# Designing an antibody Fv against a Hexamita ubiquitin-like domain

The target was a ubiquitin-like domain superfamily sequence from Hexamita inflata.

Target sequence: MTQNTRPTNQRAYDPTFSGNIIKIKINTIDLDTKDGFTAYKLRQMIVFTFHLICKPNSFDVYFEDQLLSDTLLTLADYGISNGSSLTLKYKK

Starting Fv: VH: QVQLQESGPGLVAPSQSLSITCTVSGFSLTTNTVNWVRQPPGKGLEWLGMIKNSGSASYNSALKSRLSISKDNSKSQVFLKMNSLHTDDTARYYCARLDTPDKSYWGQGTTVTVSS VL: DIVLTQSPASLSASVGETVTITCRASGNISNKLAWYQQKQGKSPQLLVYYAKYLADGVPSRFSGSGSGTQYSLKINSLQPDDFGSYYCQHLERLPFTFGGGTKLEIK

The two are predicted to dock like this:
């Protein structure tokens, strides 16, 4: 069960604090993450996890043909959940 | 060209409310976050909050009880409202796009003076 | 909330000198740090993203470094155009707070 609801007396102010743990795919490769993480953080995780030698802005990330262009939004804001498949493409 | 422009009241009395409009062009509020940042005279930058593409907003913890951020996607406008003004709220107010890692876009800012 | 502490708060230096400004976070921000430059009377401008990558058009005499909770902006061979204020901002999690700033003045 997810922790995406805010109890009034436990986590009074931080709606993005924990998010649900989710497993997603980036070009068929599994990545464990949290749906409360931002796309900014996701780009960093991709560079680190896949040992990329490039700037984090050197690629685009897509979910269901939607470009994750706003890096301040969470994965949940984009509708990304457990089992979601994302596509990574280098920018031209 | 991405542009943001703030429009505000200039002078406001203490205890009243502040309303500032950020008019944007060159991008859509349905796909982008807009941030509000203020800077008191001679002081540093203070993040006030942001409004997401969904219309949901997040706020500076110390100011949350007095702040409201909303938008009208069809008019390309974002609104900042602050209640119960104090002279310490005198500042230049900016709206900004900070949602891409390698670029920031700022309005020129609008000065609000809170004085009797 | 994650608090960013910049030091020094102000700094005087001569053209041609090398200076370093630091930003310390109250919790791990894992390189999700931006540096901004603000010249007198102007809006802030992004210099560095993800702690170490230069924004387009930023001269190579600027460099960012650090990890975890400790970050630095280094300016080699100061030019007259470099004087102004500098701010760090973290993007680890909401709220996306700024540091208190560093004012860099010509000696």
């Amino acid at each position: 069960m997810t922790q995406n609801t805010r109890p009034t007396n436990q986590r009074a102010y931080d709606p993005t604090f924990s998010g649900n743990i989710i497993k997603i795919k980036i070009n068929t490769i599994d990545l464990d993450t949290k749906d409360g993480f931002t796309a900014y953080k996701l780009r960093q995780m991709i560079v680190f996890t896949f040992h990329l030698i490039c700037k984090p802005n050197s690629f685009d990330v897509y979910f269901e043909d939607q470009l994750l262009s706003d890096t301040l939004l969470t994965l949940a804001d984009y509708g990304i959940s457990n089992g979601s498949s994302l596509t990574l493409k280098y920018k031209k | 060209q991405v542009q943001l422009q703030e429009s505000g009241p200039g002078l406001v009395a203490p205890s009243q409310s502040l309303s500032i409009t950020c008019t944007v062009s060159g991008f859509s509020l349905t796909t982008n976050t807009v941030n509000w940042v203020r800077q008191p005279p001679g002081k540093g930058l203070e993040w006030l909050g942001m409004i997401k593409n969904s219309g949901s907003a997040s706020y500076n913890s110390a100011l949350k009880s007095r702040l409201s951020i909303s938008k009208d996607n069809s008019k390309s406008q974002v609104f900042l409202k602050m209640n119960s003004l104090h002279t310490d709220d005198t500042a230049r107010y900016y709206c900004a796009r900070l949602d891409t890692p390698d670029k920031s876009y700022w309005g020129q800012g609008t000065t609000v003076t809170v004085s009797s | 909330d994650i608090v960013l502490t910049q030091s020094p708060a102000s700094l005087s230096a001569s053209v041609g000198e090398t200076v370093t400004i630091t930003c310390r976070a109250s919790g791990n921000i894992s390189n999700k740090l931006a540096w901004y430059q603000q010249k007198q009377g102007k809006s802030p401008q992004l210099l560095v993203y993800y702690a170490k990558y230069l924004a387009d058009g930023v001269p190579s005499r600027f460099s960012g470094s650090g990890s975890g909770t400790q970050y630095s902006l280094k300016i080699n061979s100061l030019q007259p155009d470099d004087f102004g204020s500098y701010y760090c901002q973290h993007l680890e999690r909401l709220p996306f707070t700024f540091g208190g700033g560093t004012k860099l003045e010509i000696k």

All structures and outcomes here came from computer prediction rather than measurement, so real binding may differ.

## The heavy-chain loops near target Asp70 to Asp77

The first mutant was H:K52R (H: and L: mark the binder's heavy and light chains, each numbered sequentially). H:Lys52 lay against target Leu73 and formed a salt bridge with target Asp77. In simulations, the mutant bound far less favorably than the running best, then the starting design. No reliable pose emerged. Arginine keeps the charge, so its broader tip may have been the problem.

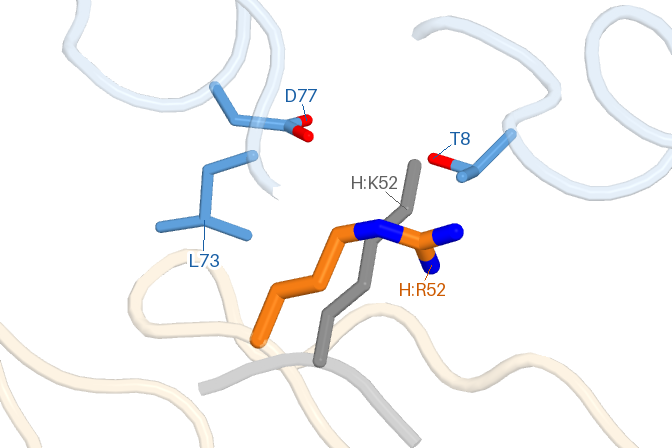
H:K52R near target Leu73 and Asp77, with the old side chain gray, the new one orange and target residues blue. Dashes in these pictures mark polar contacts in a single prediction; the text goes by what most predictions agree on, which may be fewer bonds.

Next door, H:N53I replaced an asparagine resting on target Leu73. Given this replacement, the mutant was expected to fall far short of the running best. Its placement was uncertain, but a branched, nonpolar side chain may fit poorly here, even beside a leucine.

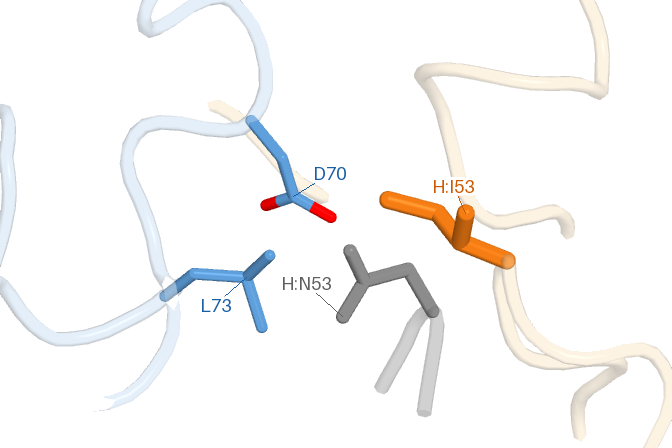
H:N53I with target Asp70 and Leu73.

H:T33V changed a threonine that touched target Leu72 and hydrogen-bonded to target Asp70 through both backbone and side chain. The mutant was predicted to bind much less avidly than the running best and had no dependable pose. Valine is nearly threonine's shape without the hydroxyl, which suggests that the hydroxyl mattered.

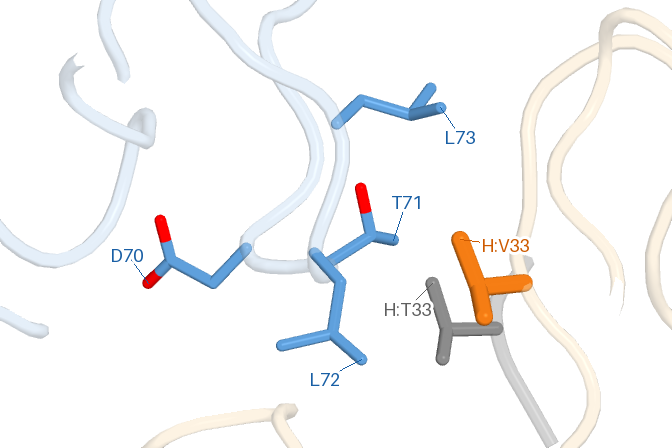
H:T33V with target Asp70, Thr71, Leu72 and Leu73.

H:L98P altered a CDR-H3 leucine that only grazed target Leu72. In the model, it looked like a far worse binder than the running best. The complex was not clearly resolved. Proline restricts the backbone and removes its NH, so it may have distorted the loop.

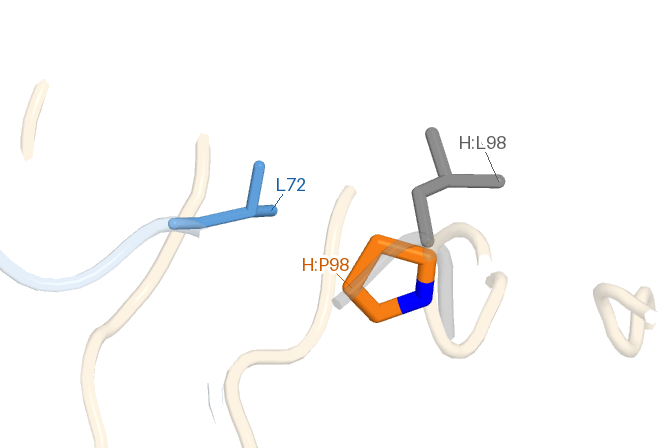
H:L98P overlaid on the earlier design's pose, with target Leu72.

## Around target Lys55 to Asn57, Asp70 and Gln44

L:Y49N replaced a framework tyrosine that leaned on target Asn57 and hydrogen-bonded to it. This left the predicted hold on the target looser than that of the running best. No trustworthy pose was found; asparagine can form hydrogen bonds, but was probably too short to reach the same partner.

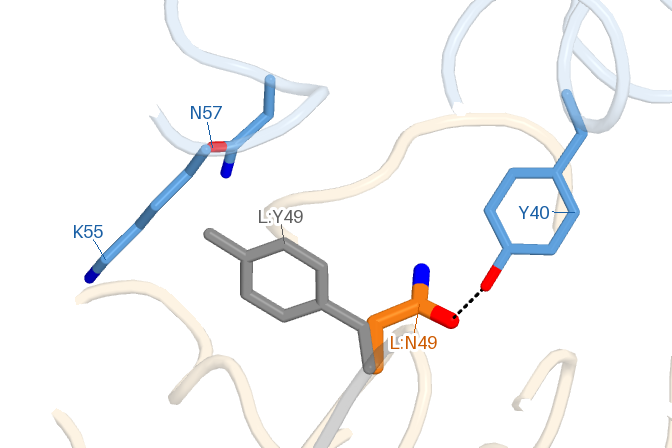
L:Y49N with target Tyr40, Lys55 and Asn57.

H:T33Y returned to the threonine beside target Asp70 and Leu72. The simulated mutant bound far less favorably than the running best, without a settled pose. Tyrosine carries its hydroxyl at the end of a bulky ring. Together with valine, this suggested that the position needed a side chain both small and polar.

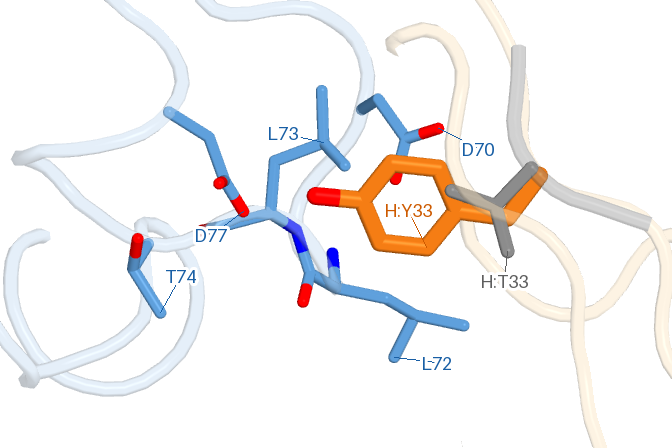
H:T33Y overlaid on the earlier design's pose, with target residues including Asp70, Leu72 and Leu73.

H:Y59L and L:Y53M came together. H:Tyr59 had no consistent target contact, while L:Tyr53 covered target Lys55 and Pro56. With both replacements, the mutant was expected to trail the running best by a wide margin. Its pose was unreliable. Losing a flat ring against proline could have hurt, but neither replacement was tested alone.

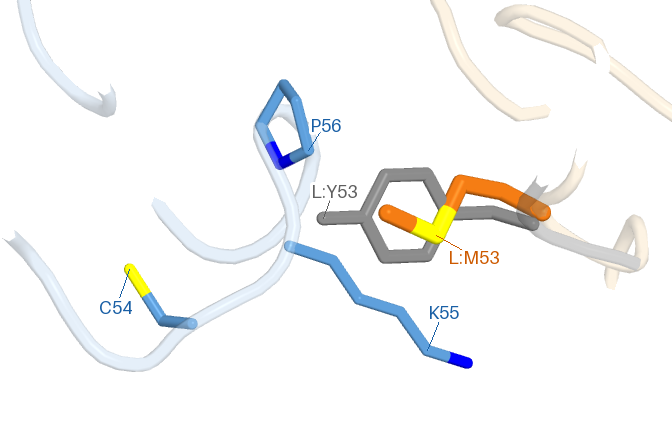
L:Y53M with target Cys54, Lys55 and Pro56.

L:S30N changed a serine whose backbone hydrogen-bonded to target Gln44. The model rated this mutant likely to bind less avidly than the running best. L:Asn30 made no lasting contact, and L:Lys32 also lost its hydrogen bond to target Gln44, perhaps because CDR-L1 shifted.

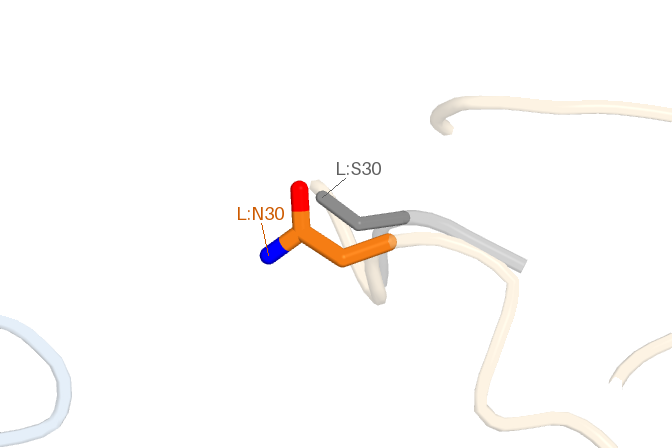
L:S30N, with the old binder overlaid on the new pose and no target residue close enough to draw.

L:Y49F removed only the hydroxyl from the tyrosine bonded to target Asn57. Computationally, it looked like a much worse binder than the running best, and no convincing pose formed. Neither the ring alone nor the shorter asparagine sufficed, pointing to a need for a polar group at tyrosine's reach.

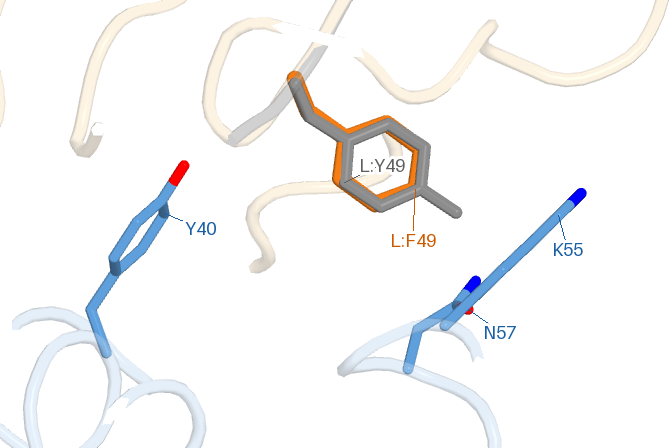
L:Y49F overlaid on the earlier design's pose, with target Tyr40, Lys55 and Asn57.

## CDR-H3 beside target Asp70 and Thr71

H:D99N replaced an aspartate that pressed against target Leu72 and the likewise negative target Asp70, while making backbone hydrogen bonds with target Thr71. It left the predicted hold tighter than that of the running best, and the mutant took over that role.

H:Asn99 kept the backbone bonds and the Leu72 contact, added a hydrogen bond to target Thr71 and touched target Tyr40. H:Asn32 and H:Thr33 now nestled against target Asp70, and H:Thr33 also reached target Leu73. The amide probably relieved charge repulsion while preserving the shape.

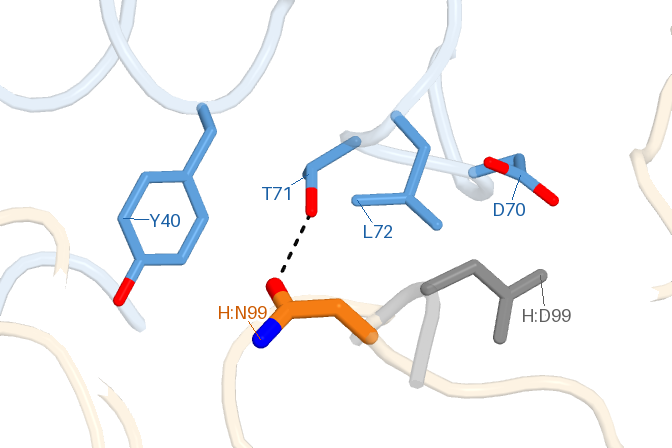
H:D99N with target Tyr40, Asp70, Thr71 and Leu72.

On that background, H:K52H and H:N99S changed both the lysine paired with target Asp77 and the new asparagine bonded to target Thr71. In simulations, the pair bound far less favorably than the running best, with no credible pose. Histidine is mostly uncharged and serine has less reach than asparagine, so either could have cost an interaction.

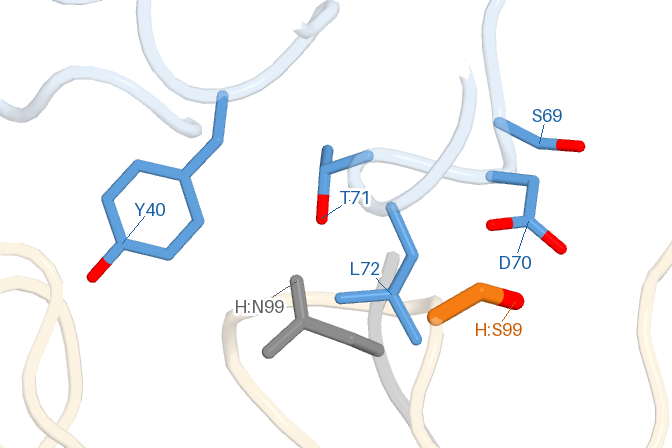
H:N99S with target Tyr40, Ser69, Asp70, Thr71 and Leu72.

## CDR-L1 at the target helix carrying Tyr40, Lys41 and Gln44

L:S30N was tried again, now alongside the retained H:D99N; the serine's backbone had still been bonded to target Gln44. The mutant was expected to fall short of the running best. That bond survived, but H:Pro101 lost contact with target Tyr40 and Arg43, and L:Tyr50 lost its hydrogen bond to the backbone of target Tyr40. The local contacts did not explain these distant losses.

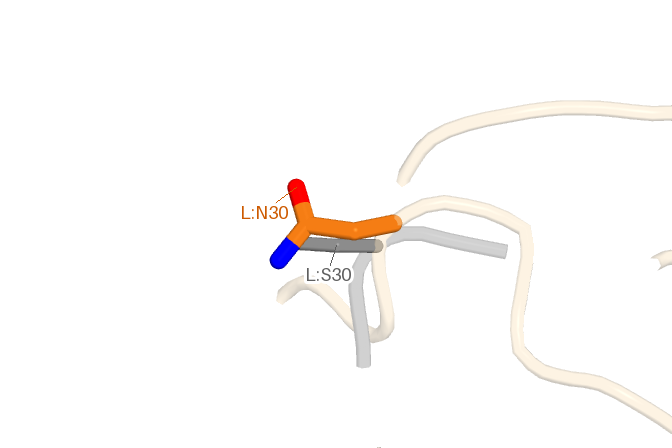
L:S30N, with no target residue near enough to be shown.

Another mutant combined L:S30N with L:K32L. Besides the serine bonded to target Gln44, this changed a lysine lying against target Tyr40 and the likewise positive target Lys41. It was predicted to bind far more avidly than the running best, and both replacements were carried forward.

L:Asn30 kept the backbone bond, and L:Leu32 fitted against target Tyr40, Lys41 and Gln44. L:Glu92 regained a salt bridge to target Lys41 that the starting design had made. Since L:S30N alone had been unfavorable on this background, the leucine probably drove the gain, removing repulsion and offering a nonpolar surface to the tyrosine ring and the lysine's carbon chain.

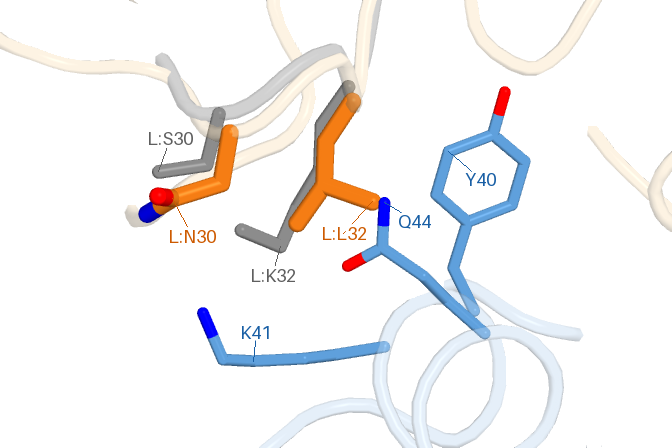
L:K32L and L:S30N with target Tyr40, Lys41 and Gln44.

## Both chains, from target Ser69 to Tyr40 and Pro56

H:N32S shortened an asparagine that sat against target Asp70. In the model, it looked like neither a better nor a worse binder than the running best, and it was not kept. Serine preserved the contact, H:Arg97 gained a salt bridge to target Asp70, and H:Thr100 gained a backbone hydrogen bond to target Thr71. Either small polar residue seemed acceptable, and the extra bonds brought no clear benefit.

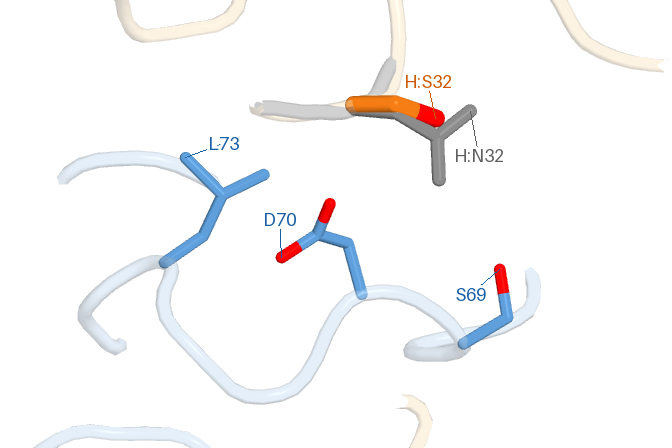
H:N32S with target Ser69, Asp70 and Leu73.

H:T100G and L:L32Y replaced a threonine touching target Ser69 and the leucine against target Tyr40, Lys41 and Gln44. Together they left the predicted hold much looser than that of the running best.

L:Tyr32 kept the same neighbors, while H:Gly100 only brushed target Ser69 and Thr71. Hydrogen bonds from H:Asn53 to the target Asp77 backbone and from H:Arg97 to target Ser69 disappeared, as did the contact of H:Leu98 with target Leu72. Glycine may have loosened CDR-H3, or the larger ring may have shifted the binder; the two could not be separated.

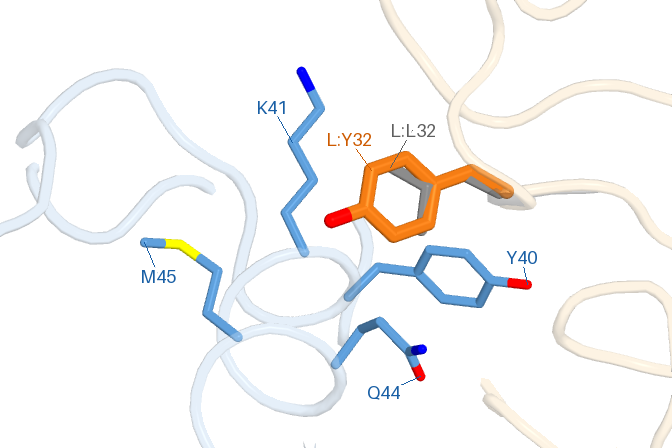
L:L32Y with target Tyr40, Lys41, Gln44 and Met45.

L:L33K changed a leucine that hardly reached target Tyr40. The simulated mutant bound about as favorably as the running best, which stayed in place. Lysine made equally little contact, so the position probably contributed little directly to the interface.

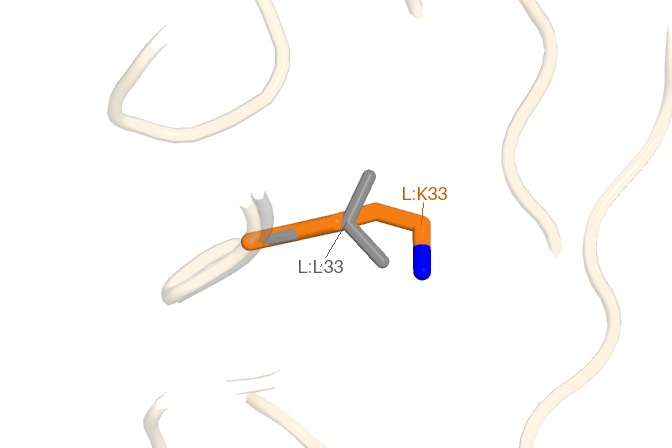
L:L33K, with no target residue within drawing range.

L:Y53W and L:E92R altered the tyrosine over target Lys55 and Pro56 and the glutamate paired with target Lys41. Given both, the mutant was expected to fall far below the running best.

Tryptophan kept the tyrosine's contacts, but L:Arg92 found no stable partner. H:Leu98, H:Asn99 and H:Thr100 also lost interactions with target Leu72, Thr71 and Ser69, respectively. Reversing the charge near target Lys41 was a plausible cause, though the tryptophan could not be excluded.

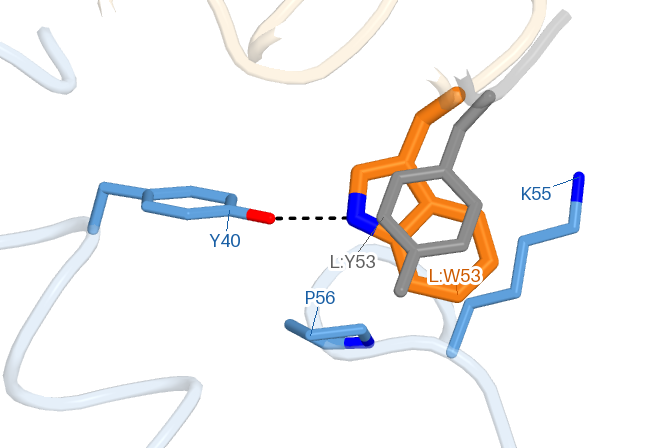
L:Y53W with target Tyr40, Lys55 and Pro56, and the old binder overlaid on the new pose.

H:P101L replaced a proline tucked against target Tyr40, Arg43 and Thr71. By prediction, the mutant was likely to bind less avidly than the running best.

Leucine kept those neighbors and added target Asn57, while H:Asn99 touched and hydrogen-bonded to target Asp70. However, H:Asn32 lost contact with target Asp70, and the hydrogen bonds from H:Asn53 to target Asp77 and H:Arg97 to target Ser69 broke. Proline's rigidity may have held the loop in a more useful shape.

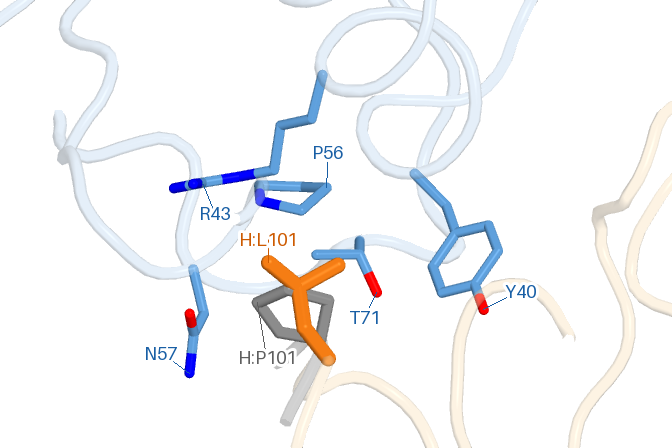
H:P101L with target Tyr40, Arg43, Pro56, Asn57 and Thr71.

## The whole interface

The best design overall carried H:D99N, L:S30N and L:K32L. It was predicted to bind far better than the starting Fv, with a confidently modelled interface.

Final Fv: VH: QVQLQESGPGLVAPSQSLSITCTVSGFSLTTNTVNWVRQPPGKGLEWLGMIKNSGSASYNSALKSRLSISKDNSKSQVFLKMNSLHTDDTARYYCARLNTPDKSYWGQGTTVTVSS VL: DIVLTQSPASLSASVGETVTITCRASGNINNLLAWYQQKQGKSPQLLVYYAKYLADGVPSRFSGSGSGTQYSLKINSLQPDDFGSYYCQHLERLPFTFGGGTKLEIK

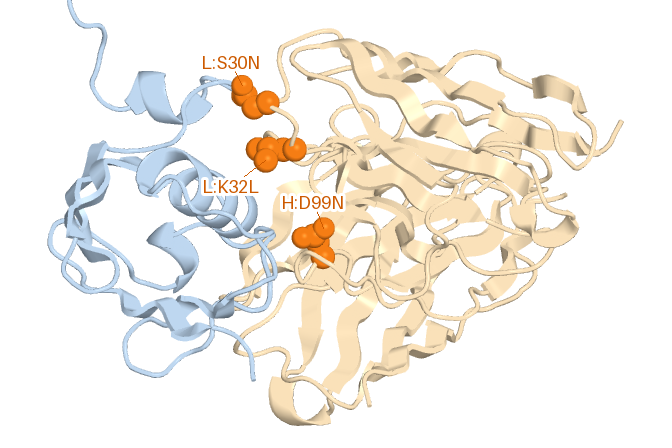
The final complex, with the target pale blue, the binder pale orange and side chains differing from the start as orange spheres.

The predictions favored neutral side chains where like charges had met: asparagine at H:99, near target Asp70 and Thr71, and leucine at L:32, against target Tyr40 and Lys41. The accompanying L:Asn30 showed no benefit alone. Opposite charges remained paired, H:Lys52 with target Asp77 and L:Glu92 with target Lys41.

They also favored precisely placed polar groups, namely H:Thr33 at target Asp70, H:Asn53 near target Asp77 and L:Tyr49 at target Asn57. Nonpolar contacts completed the modelled interface: H:Met50, H:Leu98, L:Leu91 and L:Phe96 around target Leu72, H:Pro101 against target Tyr40, and L:Tyr50 and L:Tyr53 over target Pro56.

The models argued against removing those polar groups, enlarging H:Thr33, swapping H:Lys52 even for arginine, and putting proline in at H:98 or taking it out at H:101. Above all, they disfavored placing like charges against target Asp70 or Lys41.